The site posed a mixed chemical problem. On this face of an Arm DNA-binding domain-containing protein from Vibrio, helices set greasy side chains (Ile77, Phe82, Met85, Leu96, Ile99) among charged ones (Glu73, Lys78, Arg80, Glu81, Glu100, Arg103), and a short strand, Lys63 to Gly65, lay at the edge. A binder had to cover the grease without stranding charge. The binder was a nanobody, a single antibody domain that reaches its target mainly through three loops, CDR1, CDR2 and CDR3. Everything below, structures and outcomes alike, was computed by models, and none of it was measured at the bench.

Both chains are numbered sequentially from the first residue shown, not by an antibody scheme.

Target: MVESKNSKPLTNRAIETLTTKKGVMADVGENRGLRIACGKTGRKTFTYRFRSPENEGKITQIKLGVFPELSLEQARIKLREFNAMRDAGICPKAELDRIEEERRKS

Starting nanobody: QVQLVESGGGLVQPGGSLRLSCAASGFTLDPYSVNWYRQVPGQGLEWVTSIFVSGTAYYADSVKGRFTVSRDNPKSTVSLQMNSLKPEDTGVYYCMALDLIRTLGAHWGQGTQVTVSS

Here is the predicted structure of the unmutated complex.
């Protein structure tokens, strides 16, 4: 199911000009679920918003990073991996927790 | 010291093959997505392929069917098999490891030259 209002892909120029008045921008296609918004301080934060394949399908959100420290390209790579997890029935948040646990073991 | 090191570049004739390697030193690749980029003469940096933590791979249209990326987490390496090489594949190939959790978890290699010429 696709319920995006935005029919064109994000661009660096659109993100650079994003203001709090313009609201949340969303990406399309393979990058579905990628969102960016500008906070009151001018800080532009990428998030991934998705329906969890676990926990009764609750809407879940993961903060990806802040533009431009996290580039649009890097945000898209992360998002596509998370979308692939969801398509396989794996909750991205649960997977991040597992990865973090494995780092502590080493 | 943490670094990525690419290897396997060289000179090859059109239609030939090369196998690039990206090896992590000082860290493990397990929690990283690994991405290949190329710097083509006269152009910017171009995304080529990504291999995710799960092992799932994605390819740019220009290389689909010719390139195959794989990962060997025990050896902390990623390989890029490049077949049916064309002159337009010429460039410096970089691997980049991107941390799924941290914003600043990206590591870049120094690049390896691939030249496809008759």
């Amino acid at each position: 199911m696709v319920e995006s209002k935005n029919s064109k892909p994000l661009t660096n120029r659109a993100i650079e000009t994003l203001t709090t008045k313009k609201g949340v921008m969303a990406d399309v296609g393979e990058n579905r679920g990628l969102r960016i918004a500008c906070g009151k301080t001018g800080r532009k934060t990428f998030t991934y918003r998705f329906r969890s394949p676990e926990n009764e399908g609750k809407i879940t959100q993961i903060k990806l990073g802040v533009f431009p420290e996290l580039s649009l390209e890097q945000a898209r790579i992360k998002l596509r991996e998370f979308n692939a997890m969801r398509d396989a029935g794996i909750c991205p948040k649960a997977e991040l927790d597992r990865i973090e646990e494995e780092r502590r073991k080493s | 010291q943490v670094q990525l090191v690419e290897s396997g570049g060289g000179l090859v004739q059109p239609g030939g093959s090369l196998r690039l390697s990206c090896a992590a030193s000082g860290f493990t690749l397990d929690p990283y997505s690994v991405n290949w980029y190329r710097q083509v003469p006269g152009q910017g940096l171009e995304w080529v392929t990504s291999i995710f933590v799960s092992g799932t791979a994605y390819y740019a249209d220009s290389v689909k069917g010719r390139f195959t990326v794989s990962r060997d987490n025990p050896k902390s390496t990623v390989s890029l098999q490049m077949n049916s090489l064309k002159p337009e594949d010429t460039g410096v190939y970089y691997c980049m490891a991107l941390d799924l959790i941290r914003t600043l978890g990206a590591h870049w290699g120094q690049g390896t030259q691939v030249t496809v010429s008759s």

Round 1 put threonine in place of Ser54 in CDR2 and glycine in place of Leu98 in CDR3. Together they were predicted to destabilize the complex strongly, and the starting nanobody remained the working design. Leu98 had rested on the target's Gln74, Ile77 and Lys78, while Ser54 only grazed Glu81. The model found no reliable placement for the variant, so its new contacts are unknown. Glycine has no side chain to cover Ile77, a likely part of the loss, though the pair was not separated.

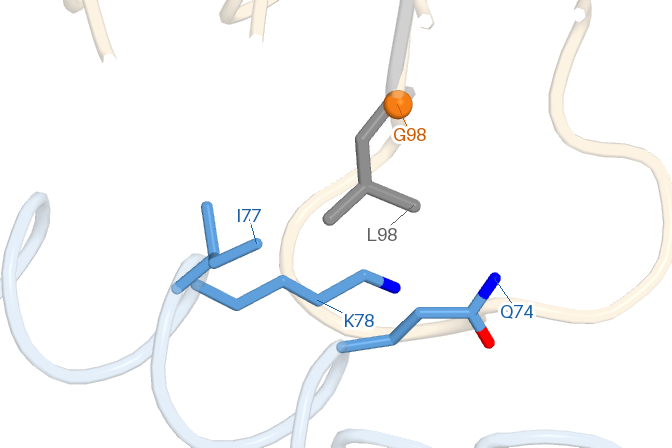
Glycine in place of Leu98, laid onto the earlier design's pose, with the old side chain in gray, the new residue in orange and the target's Gln74, Ile77 and Lys78 in blue. Dashes in these pictures mark polar contacts in a single prediction; the text counts only contacts that most of the models share.

Round 2 put proline in place of Ser33 in CDR1 and leucine in place of Ile101 in CDR3. This pair, too, was predicted to destabilize the complex by a wide margin, and it was dropped. Ser33 had hydrogen-bonded to the target's Glu81, and Ile101 had sat against Ile99 and Glu100. No trustworthy pose came back. Proline's side chain cannot hydrogen-bond as serine's does, which may have left Glu81 unsatisfied; the leucine's share could not be told from this round.

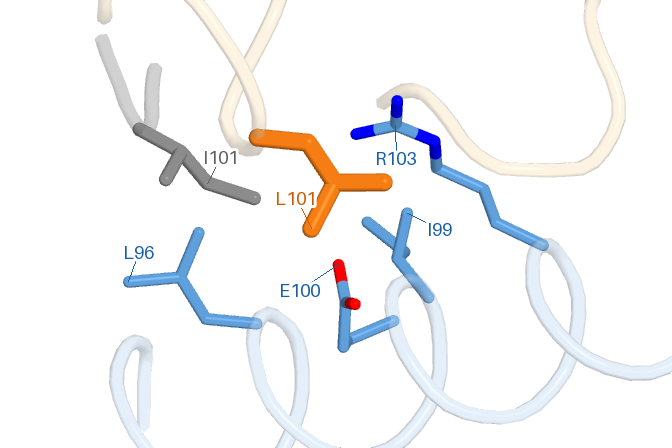
Leucine in place of Ile101, beside the target's Leu96, Ile99, Glu100 and Arg103.

Round 3 made four replacements: tryptophan in place of Phe52 in CDR2, and, in CDR3, tyrosine in place of Asp99, valine in place of Thr103 and glutamate in place of Leu104. The set was predicted to destabilize the complex, and the working design stood. Phe52 had covered the target's Arg80 and Glu81. Asp99 had formed a salt bridge with Arg103 and a backbone hydrogen bond to Lys78. Thr103 had leaned on Glu69, which Leu104 touched only lightly. The variant's pose was too uncertain to read. Tyrosine carries no negative charge to pair with Arg103, a plausible cost, but four changes at once leave the blame shared.

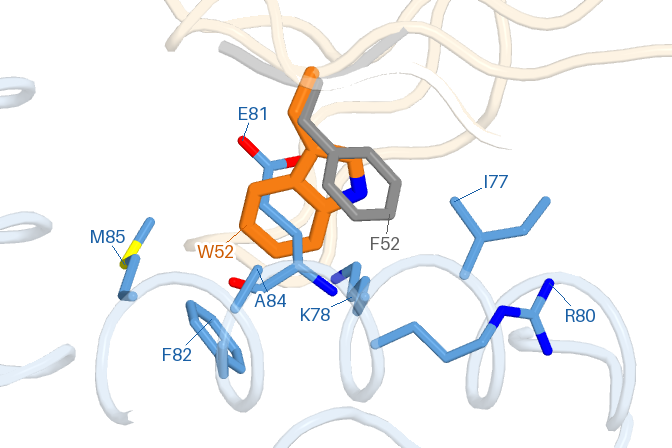
Tryptophan in place of Phe52, laid onto the earlier design's pose, with the target's Ile77, Lys78, Arg80, Glu81, Phe82, Ala84 and Met85.

Round 4 put leucine in place of Ile101 and aspartate in place of Thr103, both in CDR3. The complex was predicted to be about as stable as before, and neither replacement was kept. Leu101 held the target's Ile99 and Glu100 and added Leu96. Asp103 gave up Thr103's packing on Glu69 for glancing touches along Leu64 to Val66, Glu69 and Leu70. Elsewhere, the binder's Val53 reached Ile99 and its Tyr58 reached Ala84. Leucine and isoleucine are similar in size and greasiness, which fits the small effect at position 101.

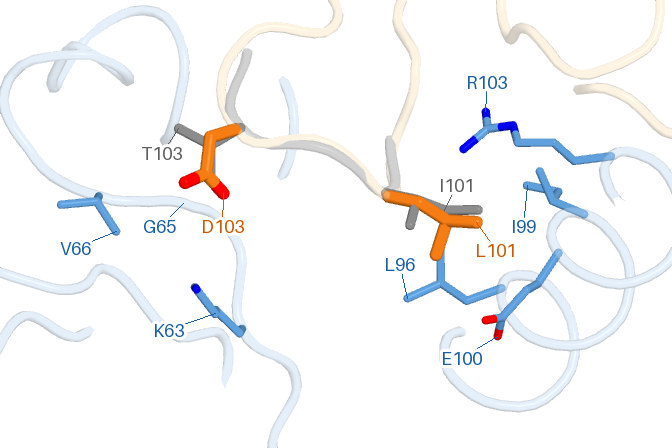
Aspartate in place of Thr103 and leucine in place of Ile101, with the target's Lys63, Gly65, Val66, Leu96, Ile99, Glu100 and Arg103.

Round 5 made a single replacement, isoleucine in place of Leu100, in the middle of CDR3. It was predicted to leave stability essentially unchanged, so the working design kept its leucine. Leu100 had packed on the target's Lys78, Glu81, Phe82 and Leu96; Ile100 kept all but Lys78, while the binder's Arg102 moved against Arg103. One greasy side chain had replaced another of equal size, and most of the contact surface survived.

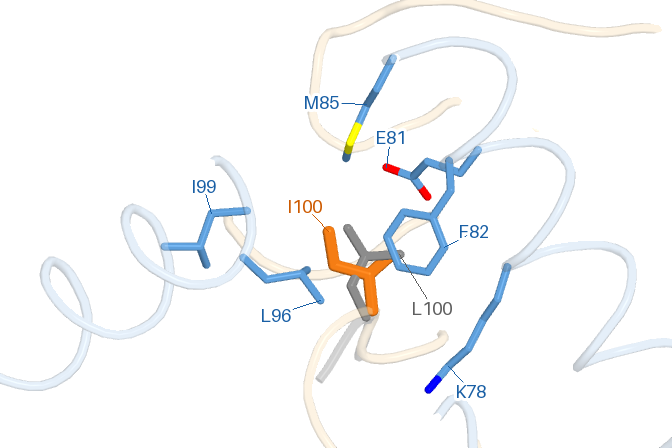
Isoleucine in place of Leu100, with the target's Lys78, Glu81, Phe82, Met85, Leu96 and Ile99.

Round 6 put arginine in place of Leu98 and changed nothing else. The replacement was predicted to destabilize the complex, and it was not carried forward. Here the leucine had covered the target's Gln74, Ile77 and Lys78. The modelled variant settled into no dependable position. A positive charge beside Lys78, where a greasy chain had been, is a likely reason.

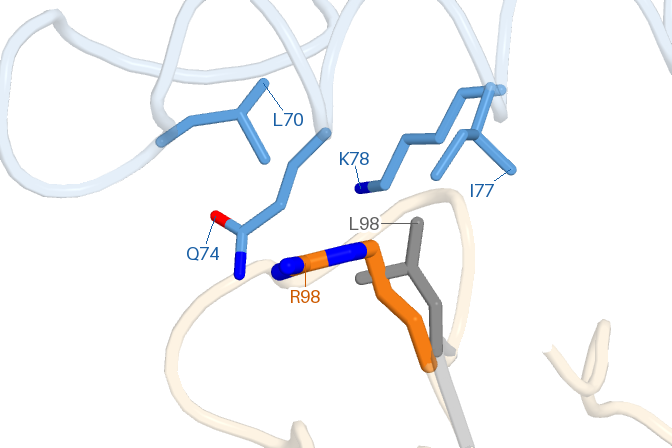
Arginine in place of Leu98, laid onto the earlier design's pose, near the target's Leu70, Gln74, Ile77 and Lys78.

Round 7 put histidine in place of Asn35, at the end of CDR1. Predicted stability barely moved, and asparagine stayed. Both side chains packed on the target's Ile77 and on nothing else of note. Histidine's moderate size apparently let it fill the same role.

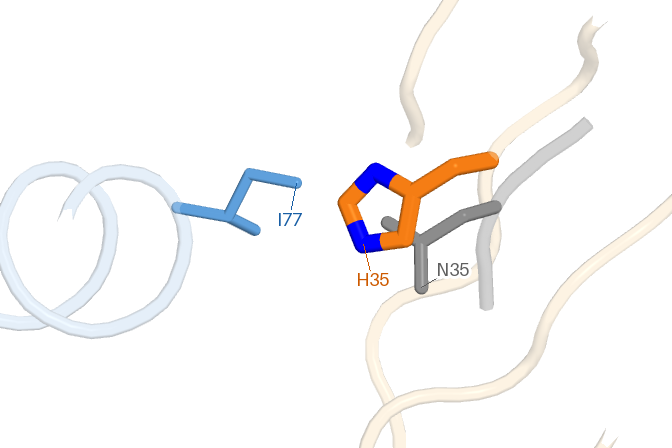
Histidine in place of Asn35, against the target's Ile77.

Round 8 put tryptophan in place of Asn35 and isoleucine in place of Leu100. The combination was predicted to destabilize the complex severely, and the working design was unchanged. Asn35 had packed on the target's Ile77, and Leu100 on Lys78, Glu81, Phe82 and Leu96; no confident arrangement emerged for their replacements. Since isoleucine alone had been neutral at position 100 in this same design, suspicion falls on tryptophan, probably too bulky for the space that histidine had shared with Ile77.

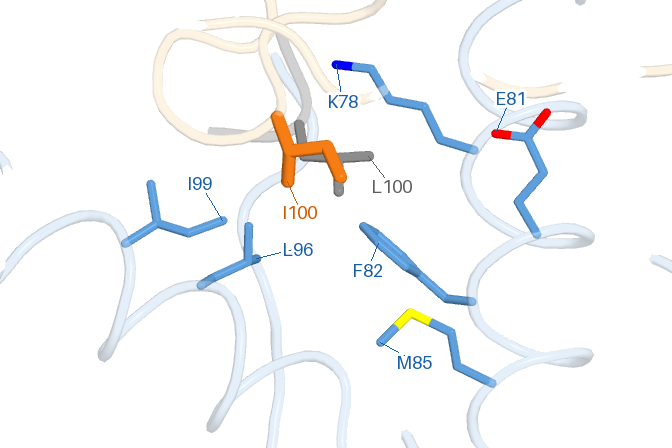
Isoleucine in place of Leu100, with the target's Lys78, Glu81, Phe82, Met85, Leu96 and Ile99.

Round 9 put tyrosine in place of Phe52 in CDR2. Alone, it was predicted to destabilize the complex, and phenylalanine was retained. Phe52 had lain on the target's Arg80 and Glu81. Tyr52 hydrogen-bonded to Glu81 and also packed on Met85, Ile90 and Glu95, but lost Arg80. Nearby, Val53 gained Ile99 and a backbone hydrogen bond to Glu95, and Thr56 gained Ile90. On paper that is more contact, not less, so the contacts do not explain the result.

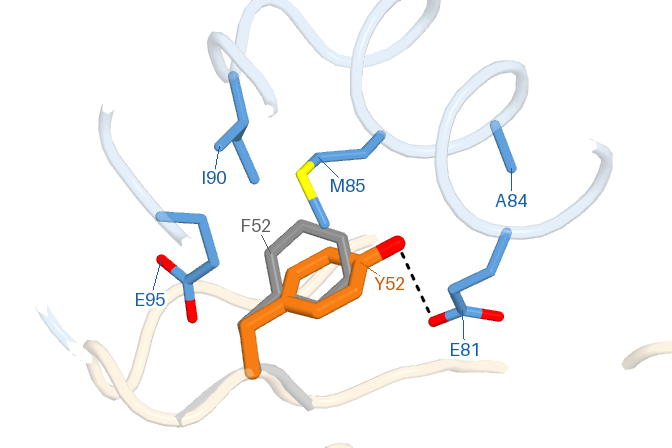
Tyrosine in place of Phe52, with the old binder laid onto the new pose, and the target's Glu81, Ala84, Met85, Ile90 and Glu95.

Round 10 put aspartate in place of Tyr58 in CDR2 and methionine in place of Leu104 in CDR3. The pair was predicted to stabilize the complex and became the working design. Tyr58 had only brushed the target's Ala84; Asp58 came lightly near Arg80, whose opposite charge should welcome it. Met104 packed on Glu69, which Leu104 had merely skimmed. The two arrived together, so the gain belongs to the pair.

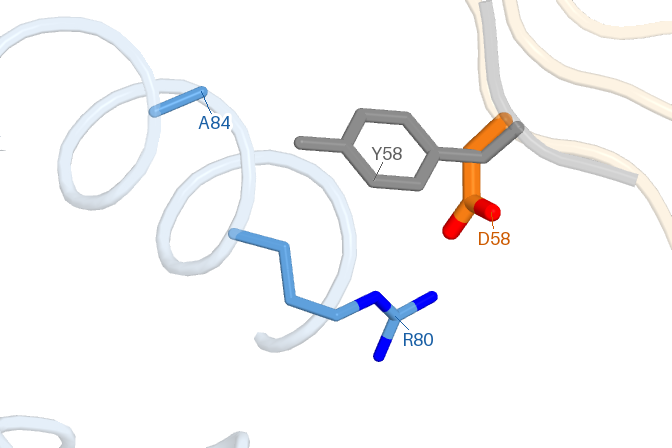
Aspartate in place of Tyr58, with the target's Arg80 and Ala84.

Round 11 put tyrosine in place of Pro31 in CDR1. This lone replacement was predicted to stabilize the complex, and it joined the working design. Proline had packed on the target's Ile99 and Arg103, and tyrosine packed on the same two. The larger aromatic ring probably covered more of the surface they offer.

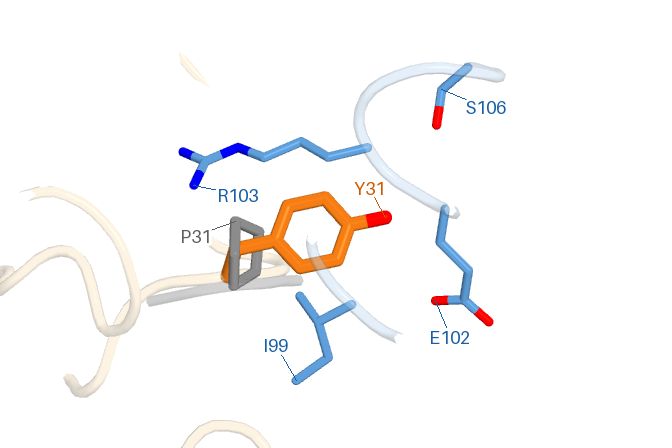
Tyrosine in place of Pro31, with the target's Ile99, Glu102, Arg103 and Ser106.

Round 12 put leucine in place of Ser54 in CDR2 and proline in place of Arg102 in CDR3. Together they were predicted to stabilize the complex, and both were adopted. Ser54 had grazed the target's Glu81, whereas Leu54 packed on Met85. Arg102 had made a backbone hydrogen bond to Lys78 but sat close to Arg103, like charge against like. Pro102 gave up that bond and packed on Lys63 and Leu64. Tyr31 lost its packing on Arg103, and Thr103 its packing on Gly65. Relief from the Arg102 repulsion may have helped, though the new grease on Met85 could equally have contributed.

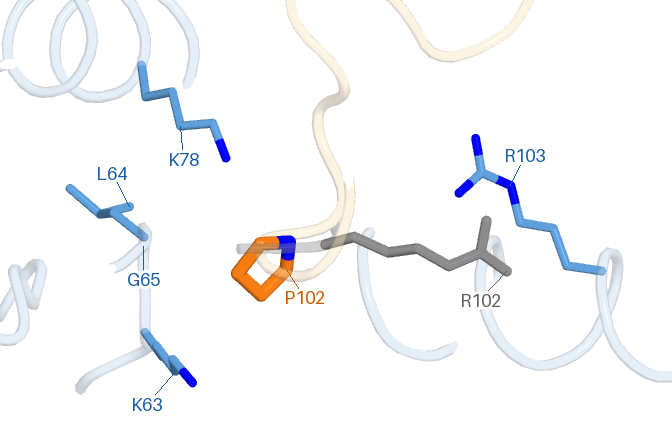
Proline in place of Arg102, with the target's Lys63, Leu64, Gly65, Lys78 and Arg103.

Round 13 put proline in place of Gly105, late in CDR3. Predicted stability was about the same, and glycine was kept for the time being. Gly105 had brushed the target's Glu69; Pro105 made no steady contact with the target, while Tyr31 regained its packing on Arg103. With so little contact at stake on either side, a small effect is unsurprising.

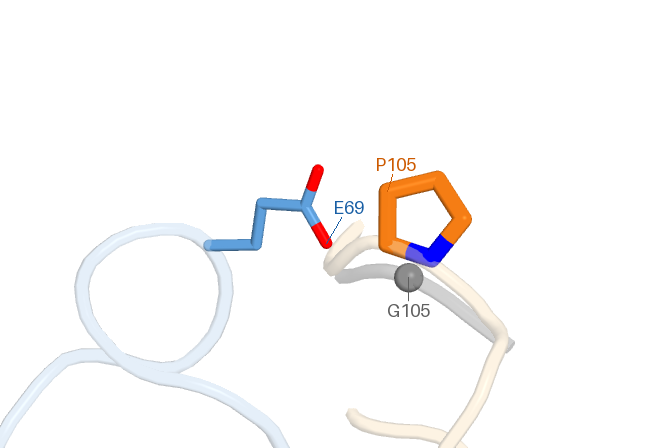
Proline in place of Gly105, near the target's Glu69.

Round 14 made four replacements: asparagine in place of Tyr32 in CDR1 and, in CDR3, leucine in place of Ile101, proline in place of Gly105 and proline in place of Ala106. The group was predicted to stabilize the complex, and all four entered the working design. Leu101 kept the target's Ile99 and Glu100 and added Arg103. Pro105 now packed on Glu69, and Pro106 on Gln74, which Ala106 had only brushed. Tyr32's light touch on Arg103 disappeared with asparagine. Leu54 gained Ile90, and Leu100 exchanged Leu96 for Ile99. The broader CDR3 contact may underlie the gain, but no single replacement can claim it.

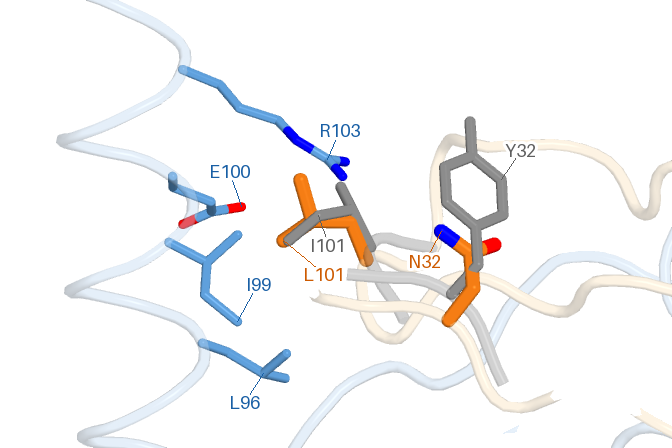
Leucine in place of Ile101 and asparagine in place of Tyr32, with the target's Leu96, Ile99, Glu100 and Arg103.

Round 15 put valine in place of Ser33 in CDR1 and tyrosine in place of Leu98 in CDR3. The two were predicted to destabilize the complex greatly, and the working design held. Ser33 had lightly touched the target's Ile77 and Glu81, and Leu98 had packed on Gln74 and Ile77. The variant had no pose worth interpreting. Valine cannot offer Glu81 the polar partner that serine can, and tyrosine is larger than leucine; either could have hurt.

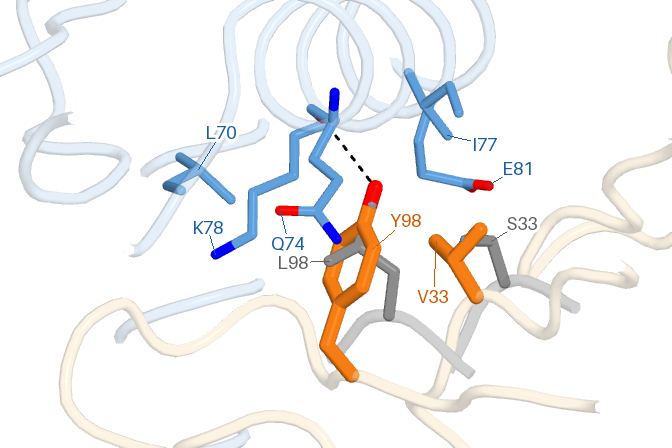
Tyrosine in place of Leu98 and valine in place of Ser33, with the target's Leu70, Gln74, Ile77, Lys78 and Glu81.

Round 16 put tyrosine in place of Ser33 and histidine in place of Pro102. A large predicted destabilization followed, and neither was accepted. Ser33 had made its light contact with the target's Ile77 and Glu81, and Pro102 had packed on Lys63 and Leu64. Again the model could not place the variant with confidence. Tyrosine's bulk at a position held by small serine is one possible cause, but histidine's part is unresolved.

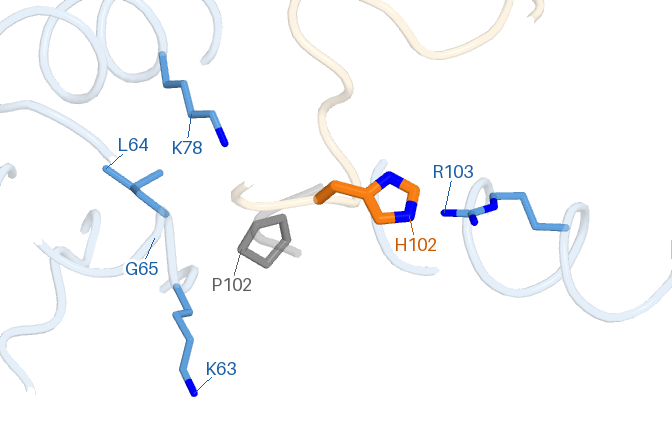
Histidine in place of Pro102, with the target's Lys63, Leu64, Gly65, Lys78 and Arg103.

Round 17 put tyrosine in place of Phe52 and aspartate in place of Leu101. The complex was predicted to be neither clearly stabilized nor destabilized, and the working design stayed put. Tyr52 kept the target's Arg80 and Glu81 and added a hydrogen bond to Arg80. Asp101 gave up Leu101's packing on Ile99 and Glu100 but formed a salt bridge with Arg103. That charge pairing may have offset the lost greasy contact.

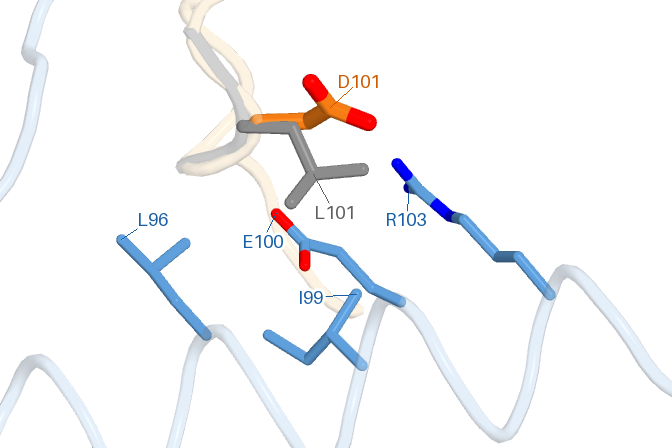
Aspartate in place of Leu101, with the target's Leu96, Ile99, Glu100 and Arg103.

Round 18 made four replacements: threonine in place of Ser50 in CDR2 and, in CDR3, glutamine in place of Leu100, leucine in place of Met104 and asparagine in place of Pro106. They were jointly predicted to destabilize the complex heavily, and all were set aside. Leu100 had packed on the target's Glu81, Phe82, Met85 and Ile99, with a backbone hydrogen bond to Lys78; Gln100 kept only a hydrogen bond to Glu81. Asn106 swapped packing on Gln74 for a hydrogen bond to it, Leu104 packed on Arg103, and Thr50 made only light touches on Ile77 and Arg80. Tyr31 gained Arg103, while Pro105 lost Glu69. Polar glutamine in a greasy spot is the likeliest culprit, though not an isolated one.

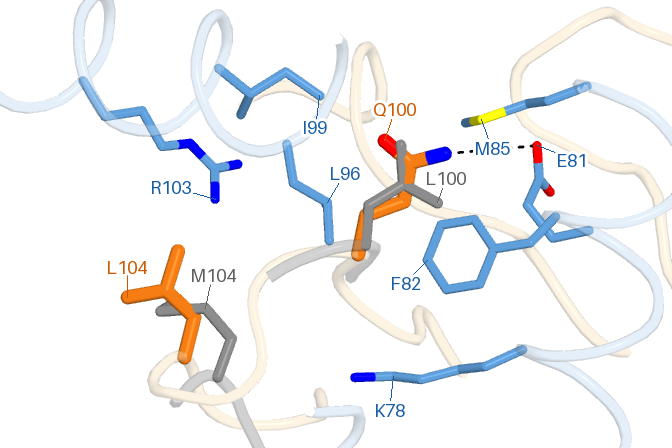
Glutamine in place of Leu100 and leucine in place of Met104, with the target's Lys78, Glu81, Phe82, Met85, Leu96, Ile99 and Arg103.

Round 19 put phenylalanine in place of Tyr31 in CDR1 and phenylalanine in place of Pro102 in CDR3. The pair was predicted to destabilize the complex, and it was rejected. Tyr31 had packed on the target's Ile99 and Glu102 and hydrogen-bonded to Glu102; Phe31, lacking the hydroxyl, lost that bond and packed on Ile99 and Arg103. Phe102 moved from Lys63 and Leu64 to Leu64, Gly65 and Val66. Phe52 gained Ala84, but Leu54 lost Ile90 and Leu100 lost Ile99. The missing hydrogen bond is a reasonable partial explanation.

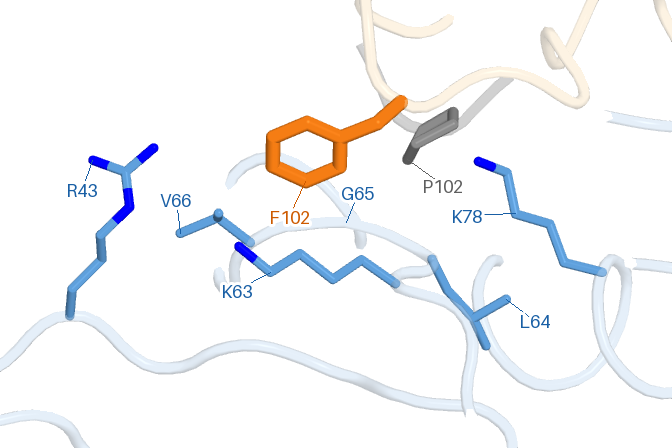
Phenylalanine in place of Pro102, with the target's Arg43, Lys63, Leu64, Gly65, Val66 and Lys78.

The best design overall was therefore the one that emerged from round 14, and it was predicted to form a far more stable complex than the starting nanobody.

Final nanobody: QVQLVESGGGLVQPGGSLRLSCAASGFTLDYNSVNWYRQVPGQGLEWVTSIFVLGTADYADSVKGRFTVSRDNPKSTVSLQMNSLKPEDTGVYYCMALDLLPTMPPHWGQGTQVTVSS

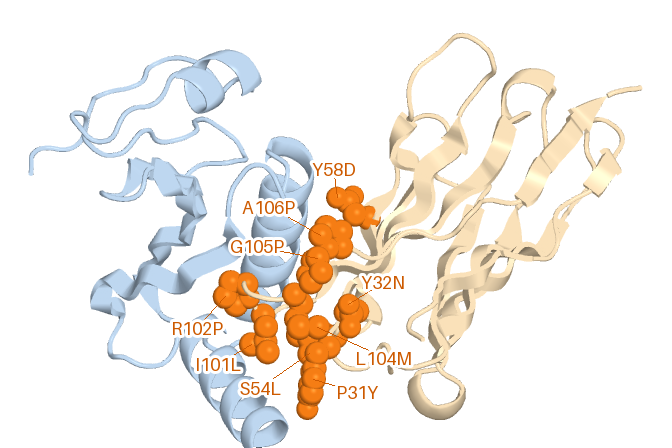
The whole final complex, with the target in pale blue, the binder in pale orange and the side chains that differ from the start shown as orange spheres.

For this target, the predictions favor a greasy CDR3 core flanked by well-placed charge. Position 100 wants a greasy chain over Phe82 and its neighbors: leucine and isoleucine served equally, while glutamine appeared only in a failing group. Position 98 favors leucine against Gln74 and Ile77; arginine failed alone, and glycine and tyrosine failed in company. Asp99, paired with Arg103, looks worth keeping, though its one replacement came in a group. Position 101 is more forgiving, accepting isoleucine or leucine, and perhaps an aspartate that can reach Arg103.

Around that core, the predictions favor tyrosine at position 31 over proline, with its hydroxyl probably useful near Glu102. They favor phenylalanine at 52, although tyrosine's cost there was clear only in the earlier design. Small, polar serine at 33 seems the safe choice, since proline, valine and tyrosine each appeared in a badly failing pair. Position 35 tolerates asparagine or histidine but probably not tryptophan. Leu54 over Met85 and Ile90, Asp58 in a salt bridge with Arg80, and prolines at 102, 105 and 106 all belong to the best design, yet their separate worth is unsettled; Pro105 alone did little. What to avoid, on this evidence, is positive charge beside Lys78 or Arg103, excess bulk against Ile77, and polar chains where the target offers grease.